# Shaping a nanobody to a bacterial DUF192 protein

A histidine lies in a surface loop of the target, a bacterial DUF192 domain-containing protein, with leucine and phenylalanine side chains close by. A nanobody is modelled against this site, and each variant is compared with the running best, initially the starting design. Every structure and effect described here is a computational prediction, with nothing measured.

Target sequence: MIITNSDRGTVLGEAIEVAVTAAQRVKGLLGRDCLADGQGLLFKGTSSLHTFFMQFPIDVVFMDKQGKVLKSARDVKPFKIVIAPFRSYYALELPVGSIDGSSTRVGDRVLFLEEDEPDSRIA

Starting nanobody: QVQLQESGGGLVQAGGSLRLSCAVSGSSGTILRMGWYRQAPGKQREFVASINTGGSTNYRDSVKGRFTISRDNAKNTVYLQMNSLKPEDTAVYYCNAWIADPYNPRLVSQYWGQGTQVTVSS

Structure prediction before any mutation:
Amino acid sequence: MIITNSDRGTVLGEAIEVAVTAAQRVKGLLGRDCLADGQGLLFKGTSSLHTFFMQFPIDVVFMDKQGKVLKSARDVKPFKIVIAPFRSYYALELPVGSIDGSSTRVGDRVLFLEEDEPDSRIA
Amino acid sequence: QVQLQESGGGLVQAGGSLRLSCAVSGSSGTILRMGWYRQAPGKQREFVASINTGGSTNYRDSVKGRFTISRDNAKNTVYLQMNSLKPEDTAVYYCNAWIADPYNPRLVSQYWGQGTQVTVSS
């Protein structure tokens, strides 16, 4: 999945995974030692996130159901809780620096560009 | 179904001690953080102490060295040992827990107890 900031004309990620399998929901980014540029993990139907037992910091973007950015949290270290704002629906975990590199700000509109894939495992 | 039950509050003279307990029941997710907040009448609720599942602790500066938080993971219980109590420690003390969702464990929700009164007389 490709995720873009339409207000800035920038790309947040080119190889974004959606947390749809039981393994993805259970593990998330646990057990990884990094995220490569363009990678990330998208949660749907979200609440607050935690980074307990993660091995690296991340950037986090919370969005409403229409893709409006509600909160951005830079350089979230392991063993933290990131509080989801009211009306959050999406949470996007990205490499550190992705928020600044895309110039993403609260209020920006984000677009989700799904690949044309007939057997997608969307939950 | 998640319930937090505080106990151990009461009336104590300045310089005295109390031990608060909070037991979590009905949880099927990992309890990542437990802690204590307090609220005096007419004031905002304020952080007191927290303990993470790995044992790491954090304290409000005004209680550091007087209060000790500890956790019994087998009992899903957190304790607050309050020593050298002062009249300004008088408040309702609330237990707090951050519990991971059992089906989506990267997600976490906050739960609160109903509070226990601590009154420190001069």
């Amino acid at each position: 999945m490709i995720i873009t900031n339409s207000d800035r004309g920038t790309v947040l990620g080119e190889a974004i995974e959606v947390a749809v399998t039981a393994a993805q929901r259970v593990k998330g980014l646990l057990g990884r030692d990094c995220l490569a540029d363009g990678q990330g993990l998208l949660f749907k139907g979200t609440s607050s996130l935690h980074t307990f037992f993660m091995q690296f910091p991340i950037d986090v973007v919370f969005m409403d159901k229409q893709g409006k950015v509600l909160k951005s949290a830079r350089d979230v270290k392991p063993f933290k809780i990131v509080i989801a704002p009211f009306r959050s629906y999406y949470a996007l975990e990205l490499p550190v620096g992705s928020i600044d590199g895309s110039s993403t700000r609260v209020g920006d509109r984000v677009l989700f560009l799904e690949e044309d894939e007939p057997d997608s495992r969307i939950a | 179904q998640v319930q937090l039950q505080e106990s151990g509050g009461g009336l104590v003279q300045a310089g005295g001690s109390l031990r608060l307990s909070c037991a979590v029941s009905g949880s099927s997710g990992t309890i990542l953080r437990m802690g204590w907040y307090r609220q005096a009448p007419g004031k905002q609720r304020e952080f007191v102490a927290s303990i993470n599942t790995g044992g790491s602790t954090n304290y409000r500066d005004s209680v550091k060295g007087r209060f000790t938080i500890s956790r019994d993971n087998a009992k899903n219980t957190v304790y607050l040992q309050m020593n050298s109590l002062k009249p300004e420690d008088t408040a309702v003390y609330y237990c707090n827990a951050w519990i991971a969702d059992p089906y989506n464990p990267r997600l976490v929700s906050q739960y609160w107890g109903q509070g226990t009164q601590v009154t420190v007389s001069s």

Residues are numbered sequentially along each chain, with no antibody numbering scheme.

## Variant 1

Q: In the binder's CDR3 loop, Pro105 rests on target Val26 and hydrogen-bonds through its backbone to target His50. Binder Arg106 lies against the target's Phe43, hydrogen-bonds to the His50 backbone and forms a salt bridge with Glu93. Say we introduce p.Pro105Trp + p.Arg106Leu. Predicted gain, loss, or no real change in binding?

A: A large predicted loss, and the variant cannot be placed reliably on the target. Tryptophan adds bulk and leucine removes a charge, but this pairing cannot show which matters.

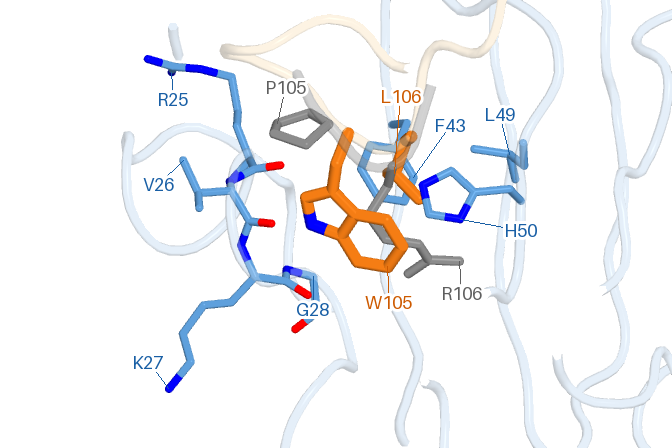
Binder p.Pro105Trp + p.Arg106Leu, overlaid on the earlier pose near target Val26, Phe43 and His50, with old side chains gray, new ones orange and target residues blue. Each close-up shows one of several predicted models, with close polar atoms joined by dashes; the description keeps to bonds found in a majority of the models.

## Variant 2

Q: Binder Asn52, in CDR2, touches target Phe52, while binder Leu107, in CDR3, touches target Leu49. How is p.Asn52Leu + p.Leu107Thr expected to affect recognition?

A: Predicted recognition suffers, and the binding position becomes uncertain. Threonine offers less nonpolar surface than the leucine it replaces, which may contribute, though either replacement could be responsible.

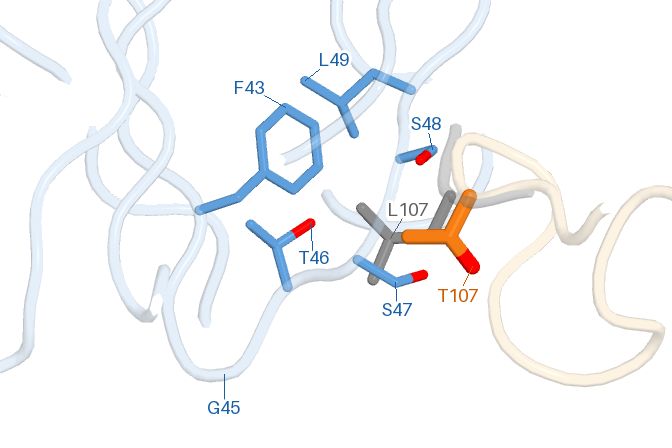
Binder p.Leu107Thr beside target Phe43, Thr46 and Leu49.

## Variant 3

Q: Binder Arg106 engages the target's Phe43, His50 and Glu93. Could you tell me whether p.Arg106Leu alone is likely to hurt the interaction, help it or leave it unchanged?

A: It is predicted to hurt badly, leaving no dependable pose. This replacement is therefore damaging even with binder Pro105 intact. Leucine can supply hydrophobic contact, but its side chain can neither donate hydrogen bonds nor pair with the target's glutamate.

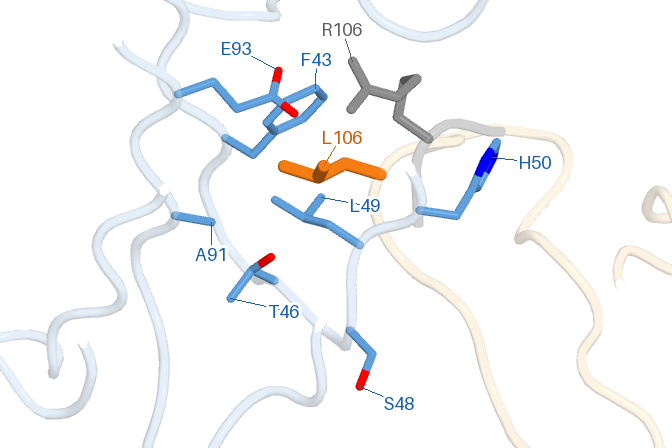
Binder p.Arg106Leu, overlaid on the earlier pose near target Phe43, His50 and Glu93.

## Variant 4

Q: Binder Leu107 sits against target Leu49. In predicted binding, is p.Leu107Val an improvement or a regression over the running best?

A: A regression, with no trustworthy placement of the nanobody. Valine is still hydrophobic, but it is shorter and branches next to the backbone. The position probably needs reach as well as nonpolar character.

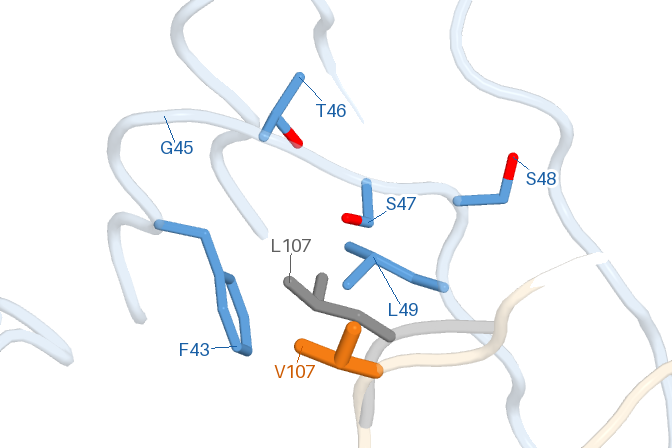
Binder p.Leu107Val among target Phe43, Thr46 and Leu49.

## Variant 5

Q: Binder Arg106 meets both an aromatic ring, target Phe43, and an acid, target Glu93. Is the computed effect of p.Arg106Tyr on affinity positive, negative, or null?

A: Strongly negative in the model, which finds no convincing bound arrangement. Tyrosine has size and a hydrogen-bonding hydroxyl, yet these apparently cannot stand in for a flexible chain with a positively charged tip.

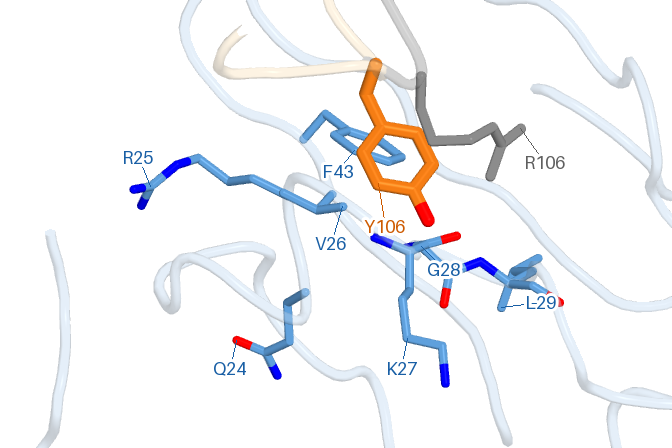
Binder p.Arg106Tyr, overlaid on the earlier pose near target Arg25, Val26 and Phe43.

## Variant 6

Q: Binder Arg33, in CDR1, contacts target Ile81, and binder Pro105 contacts the target's Val26 and His50. Suppose we make p.Arg33Met + p.Pro105Gln. Does predicted binding rise, fall or hold steady?

A: It holds about steady, so the running best stays. Binder Met33 leaves target Ile81 and only grazes target Phe52. Binder Gln105 keeps the proline's contacts and adds a backbone-to-backbone hydrogen bond with target Arg25, plausibly because it has the amide hydrogen that proline lacks. Both replacements may be harmless, or their effects may cancel.

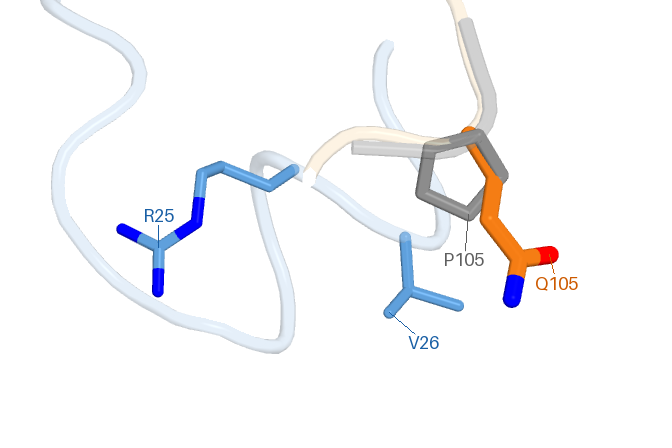
Binder p.Pro105Gln next to target Arg25 and Val26.

## Variant 7

Q: Binder Thr53, in CDR2, lies against the target's Phe52 and Phe53, and binder Leu107 against target Leu49. What does p.Thr53Ile + p.Leu107Phe do to modelled recognition?

A: Predicted recognition improves greatly, and both replacements enter the running best. Binder Ile53 meets the same rings as before, with a nonpolar group in place of a hydroxyl. Binder Phe107 keeps target Leu49 and extends to the target's Phe43, Gly45 and Thr46. Fuller hydrophobic packing is a likely explanation, although this variant cannot divide the credit.

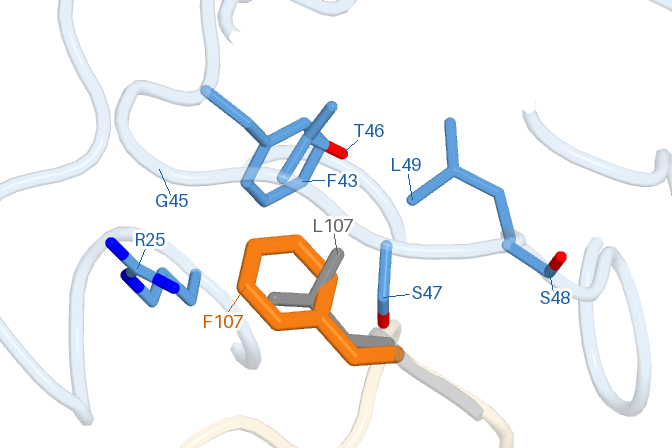
Binder p.Leu107Phe among target Phe43, Gly45, Thr46 and Leu49.

## Variant 8

Q: Binder Arg33 touches target Ile81, and binder Phe107 spans the target's Phe43, Gly45, Thr46 and Leu49. Would you expect p.Arg33Leu + p.Phe107Leu to help the interaction, hurt it or make no difference?

A: The prediction is that it hurts. Binder Leu33 retains target Ile81, whereas binder Leu107 merely brushes target Phe43 and the loop from Thr46 to His50. That looser fit makes position 107 the likelier cause, but the two replacements are not separated here.

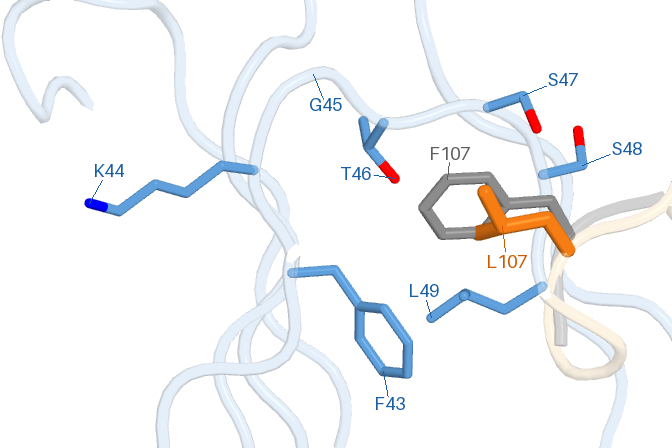
Binder p.Phe107Leu near target Phe43, Thr46 and Leu49.

## Variant 9

Q: With Ile53 and Phe107 in the binder, its Arg106 still engages the target's Phe43, His50 and Glu93. In this setting, is p.Arg106Leu a predicted improvement or regression?

A: A severe regression, again without a credible pose. The added hydrophobic contact next door does not appear to compensate for losing the arginine's polar interactions.

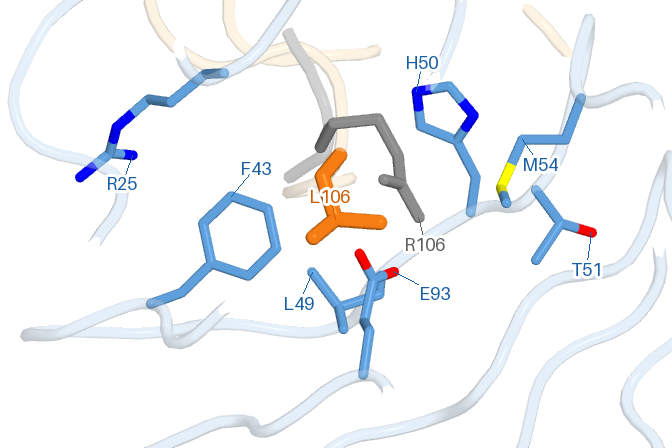
Binder p.Arg106Leu, superimposed on the earlier pose beside target Phe43, His50 and Glu93.

## Variant 10

Q: Binder Leu32, in CDR1, sits against the target's His50 and Phe52. Is the predicted effect of p.Leu32Tyr on affinity positive, negative, or null?

A: Negative, according to the model. Binder Tyr32 keeps both partners and also reaches target Phe53, while binder Val108 gains a backbone hydrogen bond to target Ser47. These contacts do not explain the decline, and they show that a broader footprint need not make a better design.

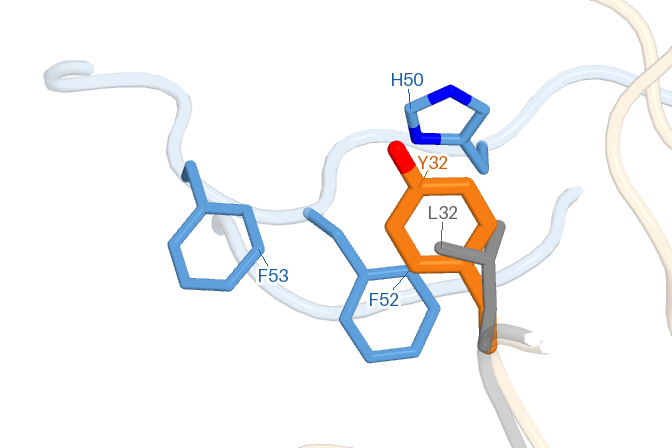
Binder p.Leu32Tyr beside target His50, Phe52 and Phe53.

## Variant 11

Q: Binder Arg106 bonds to target His50 through both backbone and side chain, besides contacting the target's Phe43 and Glu93. Say we engineer in p.Arg106Gly. Predicted gain, loss, or no real change?

A: A large predicted loss, with the pose unresolved. Glycine could in principle keep the backbone hydrogen bond, but it gives up every side-chain interaction and makes the loop more flexible. Together with the leucine and tyrosine results, this suggests a specific need for arginine's chemistry.

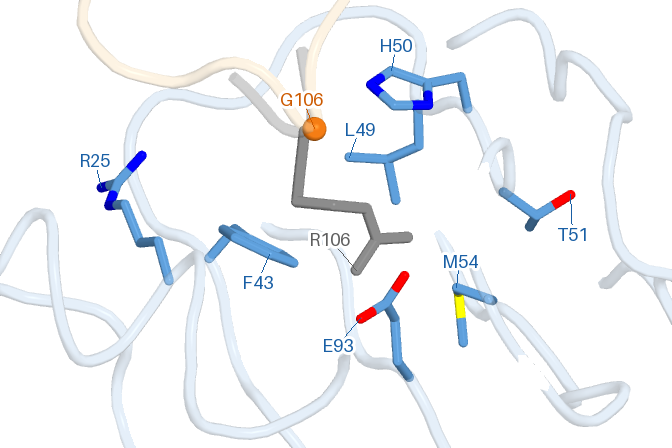
Binder p.Arg106Gly, overlaid on the earlier pose near target Phe43, His50 and Glu93.

## Variant 12

Q: Binder Asn52 rests against target Phe52. Can you help me understand the predicted effect of p.Asn52Asp on recognition?

A: Recognition is predicted to improve, and Asp52 joins the running best. It touches the same target phenylalanine, with no new salt bridge or hydrogen bond across the interface. The replacement adds a negative charge while nearly preserving shape, and the contacts leave the benefit unexplained.

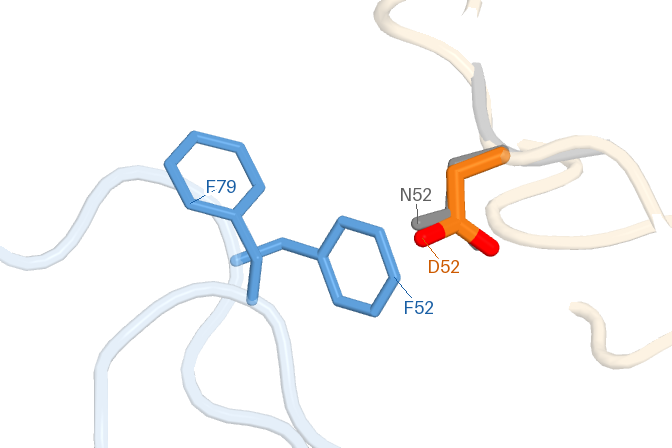
Binder p.Asn52Asp near target Phe52 and Phe79.

## Variant 13

Q: Binder Asp52 now occupies the spot beside target Phe52. Is p.Asp52Ser likely to hurt the interaction, help it or leave it alone?

A: It is expected to hurt. Binder Ser52 still touches target Phe52, so the contacts again offer no clear reason. Since aspartate outperforms both serine and the similarly shaped asparagine, its charge may be what matters.

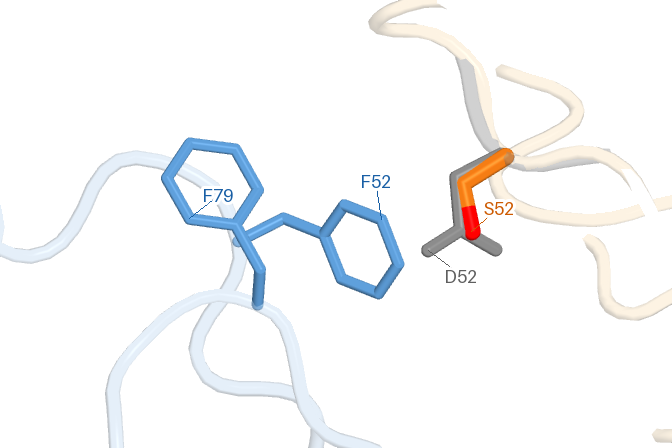
Binder p.Asp52Ser near target Phe52 and Phe79.

## Variant 14

Q: Binder Phe107 covers the target's Phe43, Gly45, Thr46 and Leu49. In modelled binding, is p.Phe107Leu by itself an improvement or a regression over the running best?

A: A regression. Binder Leu107 contacts the target's Phe43, Ser47 and Leu49 but loses Gly45 and Thr46. This isolates a predicted benefit of phenylalanine, whose broad ring probably fits the loop better. The separate contribution of binder Ile53 remains unknown.

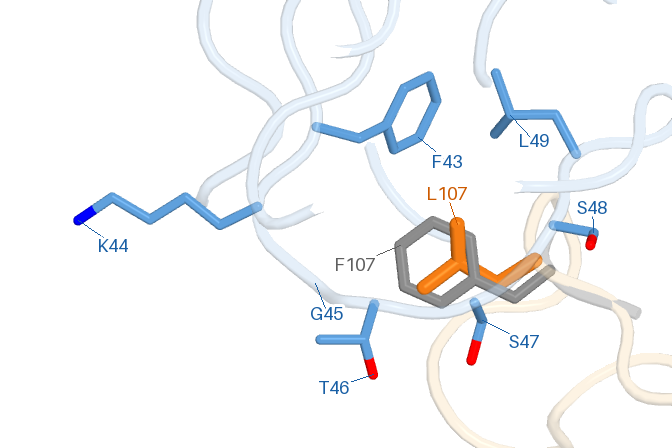
Binder p.Phe107Leu among target Phe43, Gly45, Thr46, Ser47 and Leu49.

## Variant 15

Q: The ring of binder Phe107 lies between the target's Phe43, Leu49 and the Gly45–Thr46 turn of the loop. Is the computed effect of p.Phe107His on affinity positive, negative, or null?

A: Negative in the prediction. Binder His107 contacts the target's Phe43, Thr46, Ser47 and Leu49 and hydrogen-bonds to Thr46, but misses Gly45. The new bond seemingly cannot offset having a smaller, more polar ring beside hydrophobic side chains.

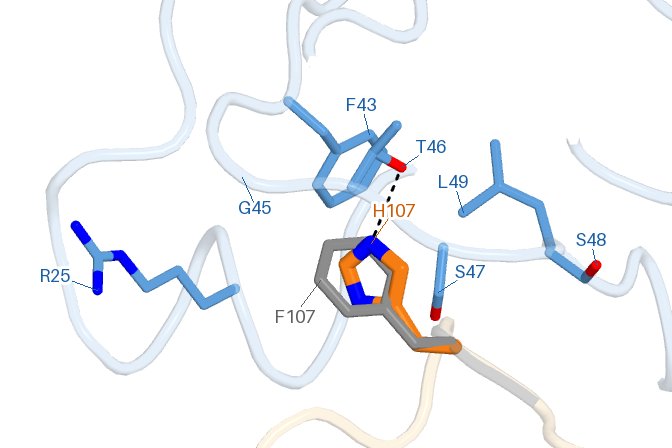
Binder p.Phe107His among target Phe43, Thr46, Ser47 and Leu49.

## What the target wants from a binder

The best design overall is variant 12, carrying p.Asn52Asp + p.Thr53Ile + p.Leu107Phe. Its predicted binding is far better than the starting design's, and its modelled interface is moderately confident.

Final nanobody: QVQLQESGGGLVQAGGSLRLSCAVSGSSGTILRMGWYRQAPGKQREFVASIDIGGSTNYRDSVKGRFTISRDNAKNTVYLQMNSLKPEDTAVYYCNAWIADPYNPRFVSQYWGQGTQVTVSS

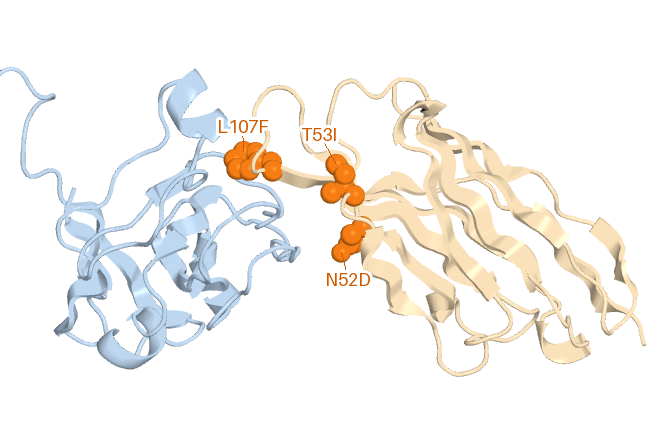
The final complex, with the target pale blue, the binder pale orange and side chains that differ from the start as orange spheres.

The predictions favor an interface built around CDR3. Binder position 106 calls for arginine, which lies against the target's Phe43, bonds to the His50 backbone and pairs with Glu93. Position 107 prefers a large nonpolar ring, with phenylalanine covering the target's Phe43, Gly45, Thr46 and Leu49. Binder Val108 pairs its backbone with target Ser48, and binder Trp98 rests on the target's Ile81 and Ile83, though neither is varied here.

Around target Phe52, the predictions favor leucine over tyrosine at binder position 32, and aspartate over asparagine or serine at 52. Isoleucine at binder position 53 is compatible with the target's Phe52 and Phe53, but is never tested alone. Binder positions 33 and 105 may allow some latitude.

The predictions argue against replacing binder Arg106 with leucine, tyrosine or glycine, against smaller or more polar side chains at 107, and against assuming that an extra contact or hydrogen bond will improve predicted binding.